The target is a DUF559 domain-containing protein. Its binding site combines helical surface with neighboring strands and loops.

Target sequence: MKKPLRKYAQARRMRQEMTSPEVRLWSRIKAQERLHFRKQHPVGPYIADFYCAAAKLIIEVDGQVHGTGDIPERDQRRDAWLMSQGYHVHRIPGFEIMAEPDEIALGVITLAESMITK

The binder is a nanobody, starting from this sequence: EVQVVESGGGLVQPGGSLRLSCAASGFTTSFRDYHVGWYRQAPGNQHERVAIILNDGITRYPDSVKGRFTISRDNAKNTGYLQMNSLKSEDTAVYYCATLEFTRSGKLSEYWGQGTQVTVSS

Backbone model:
């Protein structure tokens, strides 16, 4: 079985970025070299969308905007546990990332740098 | 617009203490939603971050001041504080307060004061 052509793989990646806020954010935060983020990284009993160990910073991409603005009960317990361990959880609506990915990524990087005091 | 004003700087002998204040006003949201940081700059150097307190109360310090400096906040007074104990000549700098807001949309807003001088000298 032949492997996909390089051109075909590039087109697939481009389509994923166009439709996924997680891909849009990751492509930008991984492109800078000052901070090391990991994606889909275990933190205790949970999996963080993105994680910067040096800052103890977790980034979570929310898939939808709630009509009441409430965070689901499961996510509240998860966030409380993470905070008790010294992690900060920064949640970002996915549709906002789709709208302004560069500005949001810059904000994530700036927050992480503010938390990494030498 | 948001305004940040530092106070409490001055001249102090080595081993002494100072408490800096960061009074903030003009927020479109609540001060409690902002993170508060303290930075310093000595002549010829770049800004060094010396403390941050997040809106959830988490604090971070570099090793150079850990154990000597304590950041805190009073959300009812829209004020951040930096308690500086066991001061050394190396702590001589202009100290700046910054407030940082990440809105629900994830965008960053930063507001900085004009700074307050701290001089540690015999």
């Amino acid at each position: 079985m032949k492997k996909p052509l390089r051109k075909y793989a590039q087109a697939r990646r481009m389509r994923q970025e166009m439709t996924s806020p997680e891909v849009r954010l990751w492509s930008r935060i991984k492109a800078q070299e000052r901070l090391h983020f990991r994606k889909q990284h275990p933190v205790g009993p949970y999996i963080a969308d993105f994680y910067c160990a040096a800052a103890k910073l977790i980034i979570e991409v929310d898939g939808q905007v709630h009509g009441t603005g409430d965070i689901p009960e499961r996510d509240q317990r998860r966030d409380a546990w993470l905070m008790s361990q010294g992690y900060h959880v920064h949640r970002i609506p996915g549709f906002e990332i789709m709208a302004e990915p560069d500005e949001i990524a810059l904000g994530v990087i700036t927050l992480a740098e503010s938390m990494i005091t030498k | 617009e948001v305004q940040v004003v530092e106070s409490g700087g001055g001249l102090v002998q080595p081993g002494g203490s100072l408490r800096l204040s960061c009074a903030a006003s003009g927020f479109t949201t609540s001060f409690r939603d902002y993170h508060v940081g303290w930075y310093r700059q000595a002549p010829g150097n770049q800004h060094e971050r010396v403390a941050i307190i997040l809106n959830d109360g988490i604090t971070r310090y570099p090793d150079s001041v850990k154990g000597r400096f304590t950041i805190s906040r009073d959300n009812a007074k829209n004020t951040g504080y930096l308690q500086m104990n066991s001061l050394k000549s190396e702590d001589t700098a202009v100290y700046y307060c910054a407030t940082l807001e990440f809105t629900r949309s994830g965008k960053l807003s930063e507001y900085w004061g004009q700074g307050t001088q701290v001089t540690v000298s015999s």

Numbering runs sequentially along each chain, with no antibody scheme. The target site includes a helical face bearing G107, T110, L111, S114 and M115, the strand histidines H88 and H90, and the acidic E100 and E103. All structures and binding effects here are computed, not measured. Each round alters the parent sequence, meaning the best design so far.

Problem: How does the binder fare with H35S+I58F, in CDR1 and CDR2?

Solution: It ranks far worse. Binder H35 grazes target H88 and L111, while binder I58 rests against target H88. The variant cannot be placed reliably on the target. Serine may leave a gap, or phenylalanine may crowd the strand, but the pair does not separate these possibilities.

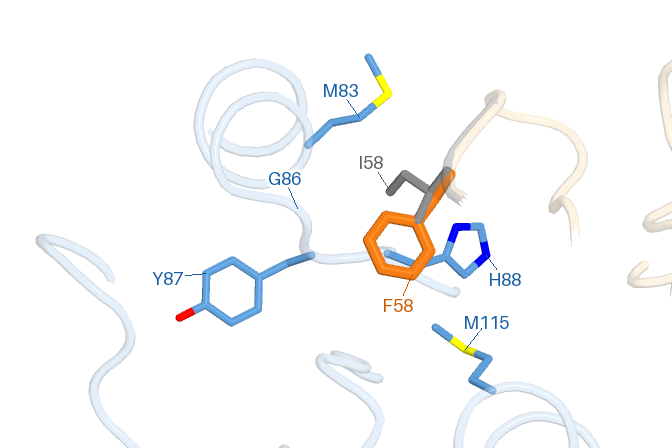
I58F is overlaid on the parent pose, old side chain gray and new orange, with target residues including M83, Y87 and H88 in blue. These views use one predicted model apiece and draw its polar contacts as dashes; a bond that most other predictions lack is treated as absent in the text.

Problem: What does I58L+L100F, in CDR2 and CDR3, do?

Solution: Computed binding goes down. Leucine reshapes the side chain lying against target H88, and phenylalanine enlarges binder L100, which has no lasting target contact. With no dependable model of the complex, the cause stays open.

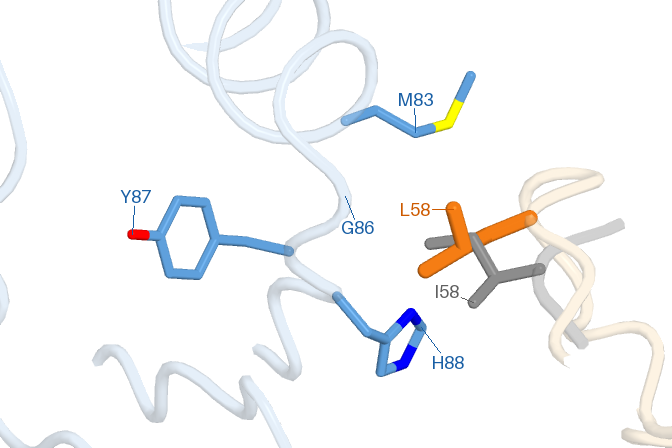
I58L is shown with target M83, G86, Y87 and H88.

Problem: What is the effect of K107I in CDR3?

Solution: The predicted effect is negative. Binder K107 lies against target E100 and E103, forming a salt bridge with E100. The variant's placement is uncertain, but an uncharged, branched side chain probably suits this acidic patch less well.

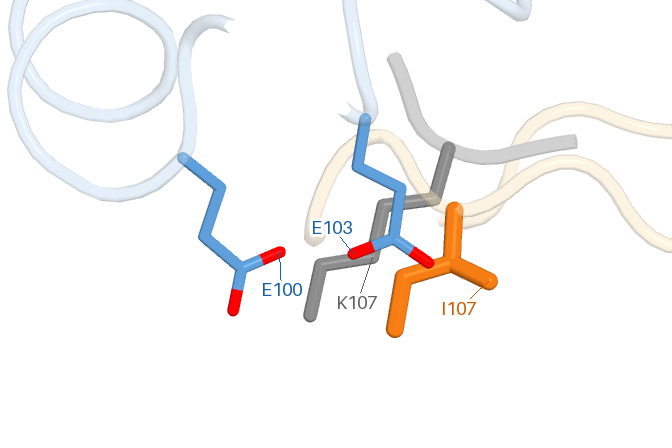
K107I is overlaid on the parent pose beside target E100 and E103.

Problem: How does F102W+E110L, both in CDR3, compare?

Solution: It is expected to hurt a great deal. Binder F102 sits on target H90, G107 and L111, and binder E110 just reaches target T110. The pair adds bulk and removes a charge, but yields no trustworthy structure to show which matters.

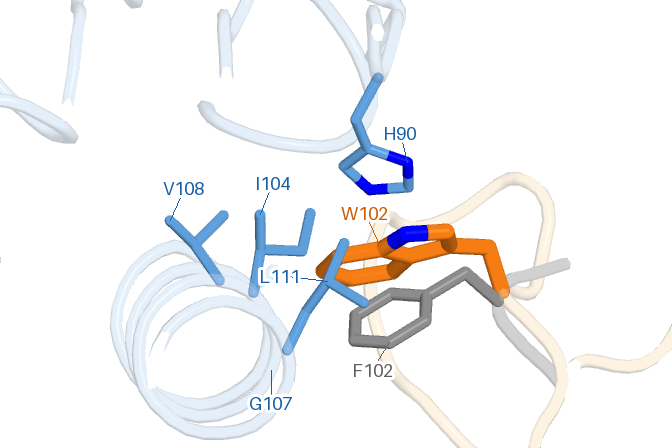
F102W is overlaid on the parent pose among target H90, I104, G107, V108 and L111.

Problem: What follows from D56F+K107F, in CDR2 and CDR3?

Solution: The design ranks worse. Binder D56 touches target M83 and hydrogen-bonds to target H88, while binder K107 pairs with target E100. Phenylalanine can supply neither polar interaction, a plausible cost, although the variant has no clear binding geometry.

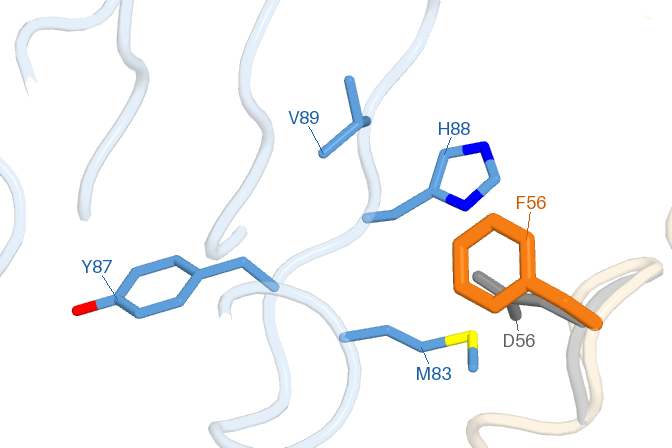
D56F is overlaid on the parent pose near target M83, Y87 and H88.

Problem: And T28S+D56S, in CDR1 and CDR2?

Solution: This is computed to be unfavorable. Binder T28 makes no steady contact, so suspicion falls on binder D56, whose carboxylate may partner target H88 better than serine can. With paired substitutions and an unsettled model, that remains an inference.

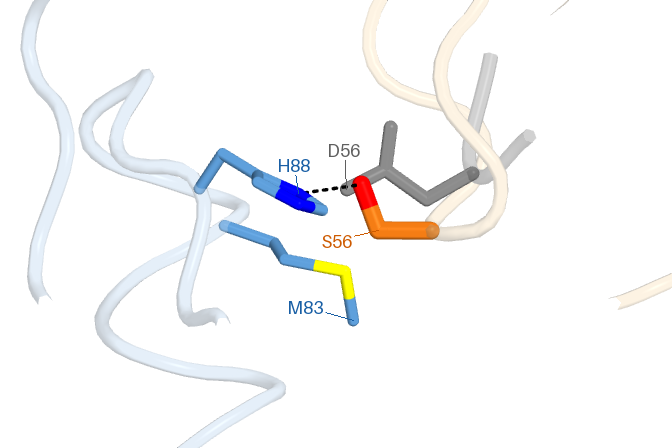
D56S is shown with target M83 and H88.

Problem: What happens with the CDR2 pair R60T+Y61Q?

Solution: Computed binding goes down sharply. Binder R60 hydrogen-bonds to the backbone of target A55 and G86 and leans on target M115, whereas binder Y61 only brushes target T117. No reliable complex emerges, and threonine is probably too short to replace arginine's bridge.

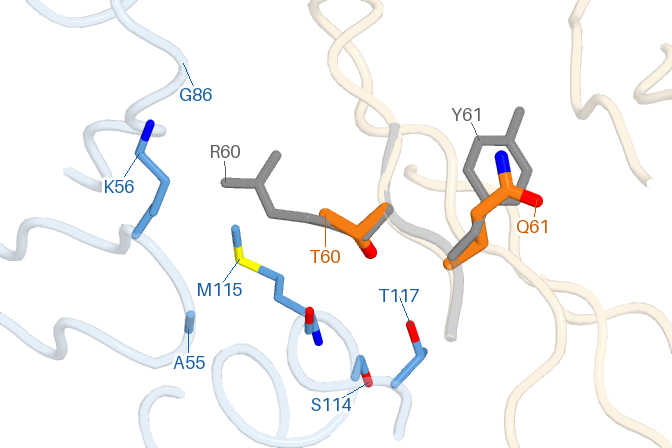
R60T+Y61Q is overlaid on the parent pose near target A55, G86, M115 and T117.

Problem: What about R60F alone?

Solution: It ranks far worse, and here the loss belongs to binder position 60. A ring might still cover target M115, but it cannot donate hydrogen bonds to the target backbone. That may be why the variant finds no convincing fit.

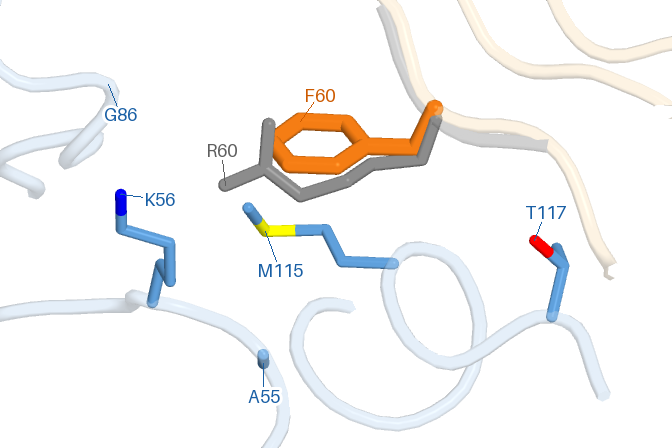
R60F is overlaid on the parent pose near target A55, G86 and M115.

Problem: How does L100F+F102W, within CDR3, fare?

Solution: It ranks better and becomes the parent sequence. Binder W102 keeps the contacts with target H90, G107 and L111 and adds target V108. Binder L108 also gains target G107 and L111, while binder position 100 still has no steady contact. Glycine leaves room on a helix surface, which the larger ring may fill. Both substitutions appear earlier in losing pairs, so their effects seem to depend on what accompanies them.

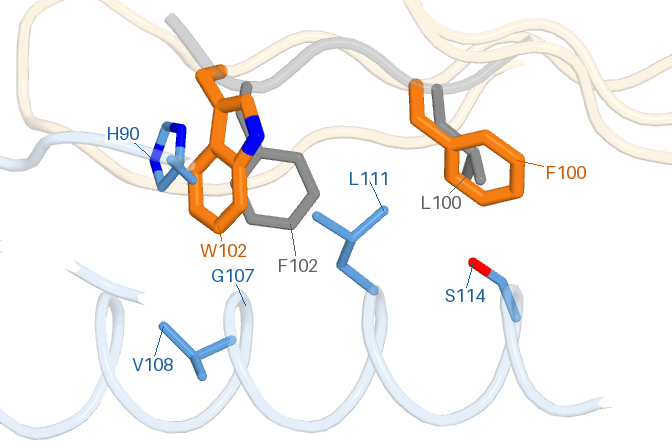
L100F+F102W is shown with target H90, G107, V108, L111 and S114.

Problem: What does Y34I in CDR1 do?

Solution: The predicted effect is positive, and the substitution is kept. Neither side chain has a lasting target contact, but binder framework residue R49 gains a hydrogen bond to the backbone of target E113. The benefit is presumably indirect, perhaps a shift in how the nanobody sits.

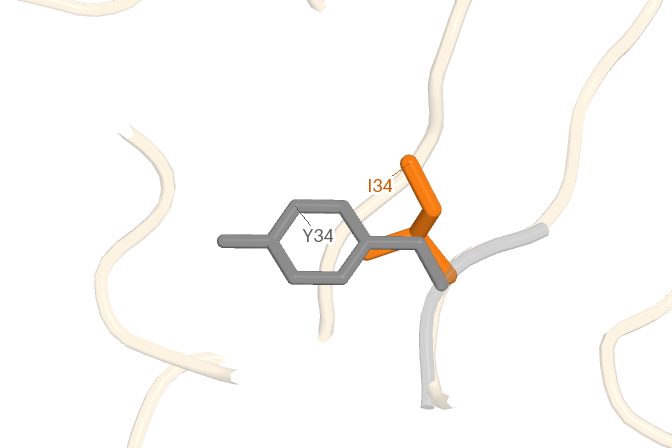
Y34I is shown with no target residue close enough to draw.

Problem: How does E110N in CDR3 compare?

Solution: It ranks about the same and is not carried forward. Asparagine, like glutamate, merely skims target T110. Binder I52 gains contact with target M115, and binder R60 a hydrogen bond to the backbone of target K56, so extra contacts need not improve a prediction.

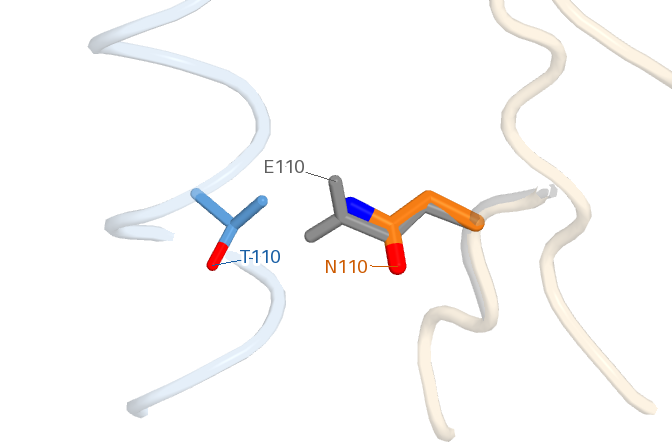
E110N is shown beside target T110.

Problem: What comes of W102F+S109N in CDR3?

Solution: It is expected to hurt. Returning to phenylalanine gives up target V108, and binder L108 loses target L111. Binder position 109 has no steady contact either way. This fits a preference for tryptophan, though S109N could share the blame.

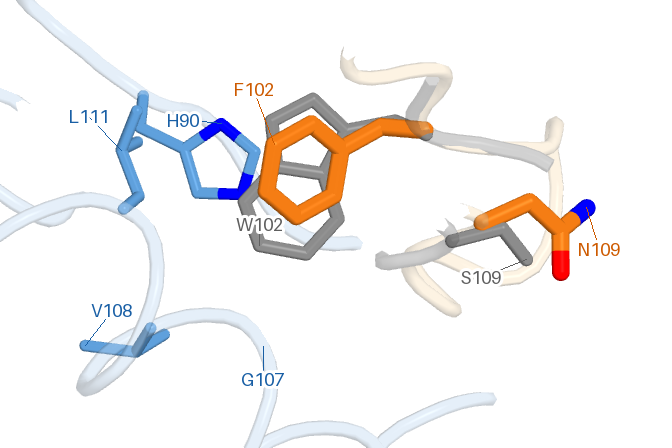
W102F+S109N is shown with target H90, G107, V108 and L111.

Problem: What is the effect of L54F in CDR2?

Solution: It is computed to be strongly unfavorable. Binder L54 nestles against target H88 and M115, where strand meets helix. The variant cannot be positioned with confidence, and a larger, rigid ring may simply not fit there.

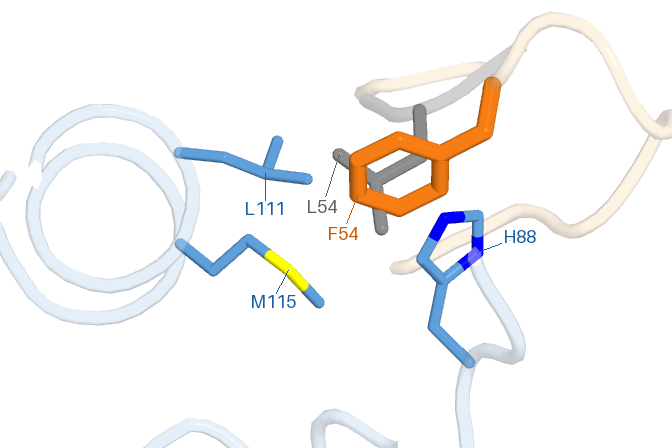
L54F is shown with target H88, L111 and M115.

Problem: And L54M+F100N, in CDR2 and CDR3?

Solution: The design ranks far worse. Flexible methionine replaces the branched leucine against target H88 and M115, and polar asparagine replaces binder F100, which in the current parent sequence rests on target S114. Either could weaken the predicted packing, and the model is too uncertain to say which.

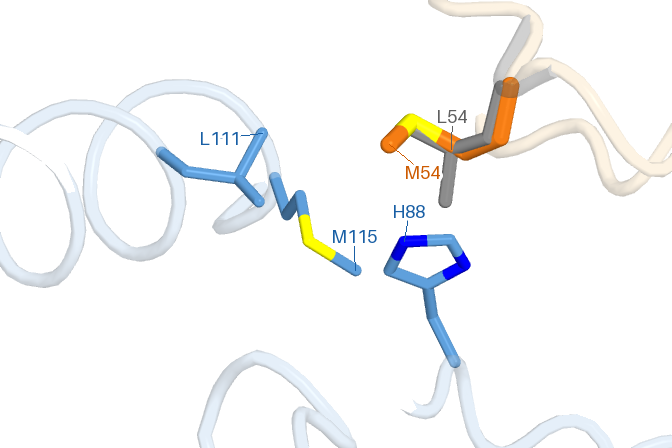
L54M is overlaid on the parent pose near target H88, L111 and M115.

Problem: What happens with N55T+Y61S in CDR2?

Solution: The predicted effect is strongly negative. Binder N55 and Y61 only graze target H88 and T117, respectively, and the variant has no well-defined placement. Such light contacts do not explain the loss; one or both residues may support the shape of CDR2.

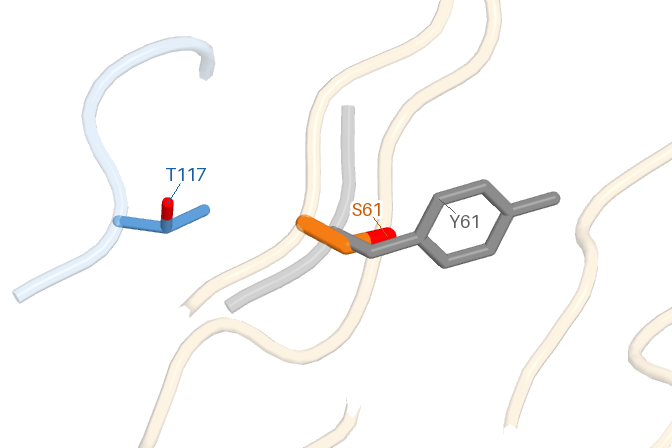
Y61S is shown beside target T117.

Problem: How does I58L+E110L, in CDR2 and CDR3, fare?

Solution: Computed binding goes up, and both substitutions join the parent sequence. Where binder I58 meets only target H88, leucine also reaches target M83, G86 and Y87. Binder L110 now settles against target T110. Closer nonpolar packing at either spot could explain the gain. Each substitution also belongs to an earlier losing pair, with a different partner and parent sequence.

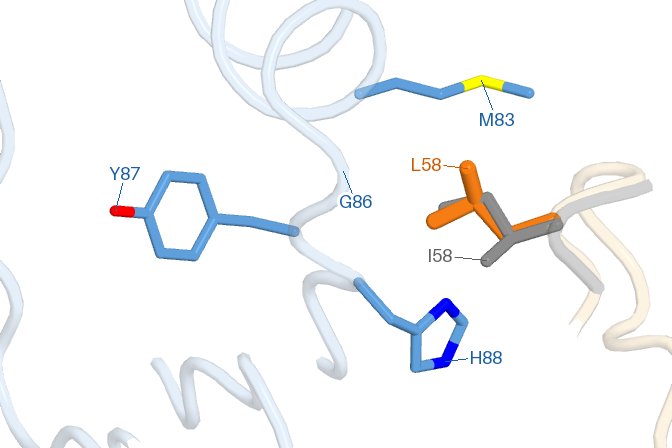
I58L is shown with target M83, G86, Y87 and H88.

Problem: What does H35N+R60E, in CDR1 and CDR2, do?

Solution: It ranks far worse. Binder H35 lightly touches target H88 and L111, while binder R60 bonds to the backbone of target A55 and G86 and lies along target M115 and T117. No credible complex results. Glutamate cannot donate those hydrogen bonds, a likely cause, though H35N may contribute.

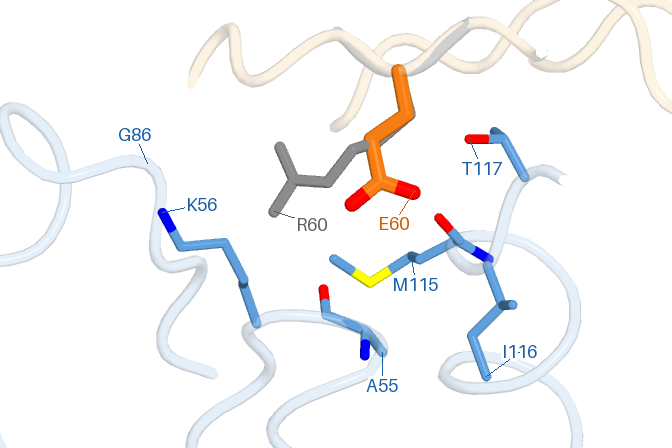
R60E is overlaid on the parent pose near target A55, G86, M115 and T117.

The best design overall carries Y34I+I58L+L100F+F102W+E110L. It ranks far better than the start, and its predicted interface is moderately confident.

Final sequence: EVQVVESGGGLVQPGGSLRLSCAASGFTTSFRDIHVGWYRQAPGNQHERVAIILNDGLTRYPDSVKGRFTISRDNAKNTGYLQMNSLKSEDTAVYYCATFEWTRSGKLSLYWGQGTQVTVSS

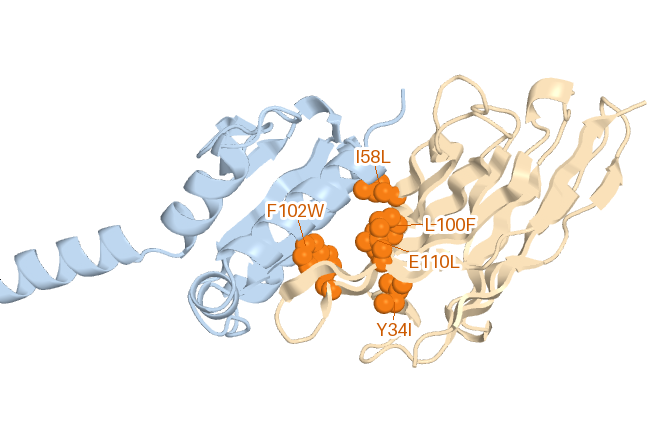
The final complex shows the target in pale blue, the binder in pale orange and the side chains that differ from the start as orange spheres.

Against this target, the predictions favor nonpolar CDR3 side chains along the helix: binder W102 over target H90, G107, V108 and L111, supported by binder F100, L108 and L110. Around target H88, they favor leucine at binder positions 54 and 58, with binder D56 as a hydrogen-bond partner. The gains at binder positions 58, 100, 102 and 110 come only in particular pairs, whereas binder I34 is favored as a single substitution, apparently indirectly.

The predictions also favor long, basic side chains: binder R60 reaching the backbone of target A55 and G86, and binder K107 beside target E100 and E103, although its salt bridge is not seen in the final model. Binder R49 and I52 complete the interface at target S114. The changes to avoid, by these predictions, are replacing binder R60, putting phenylalanine at binder position 54 and making binder position 107 hydrophobic. Binder H35, N55, D56 and Y61 also call for caution, since every pair that alters one of them ranks worse.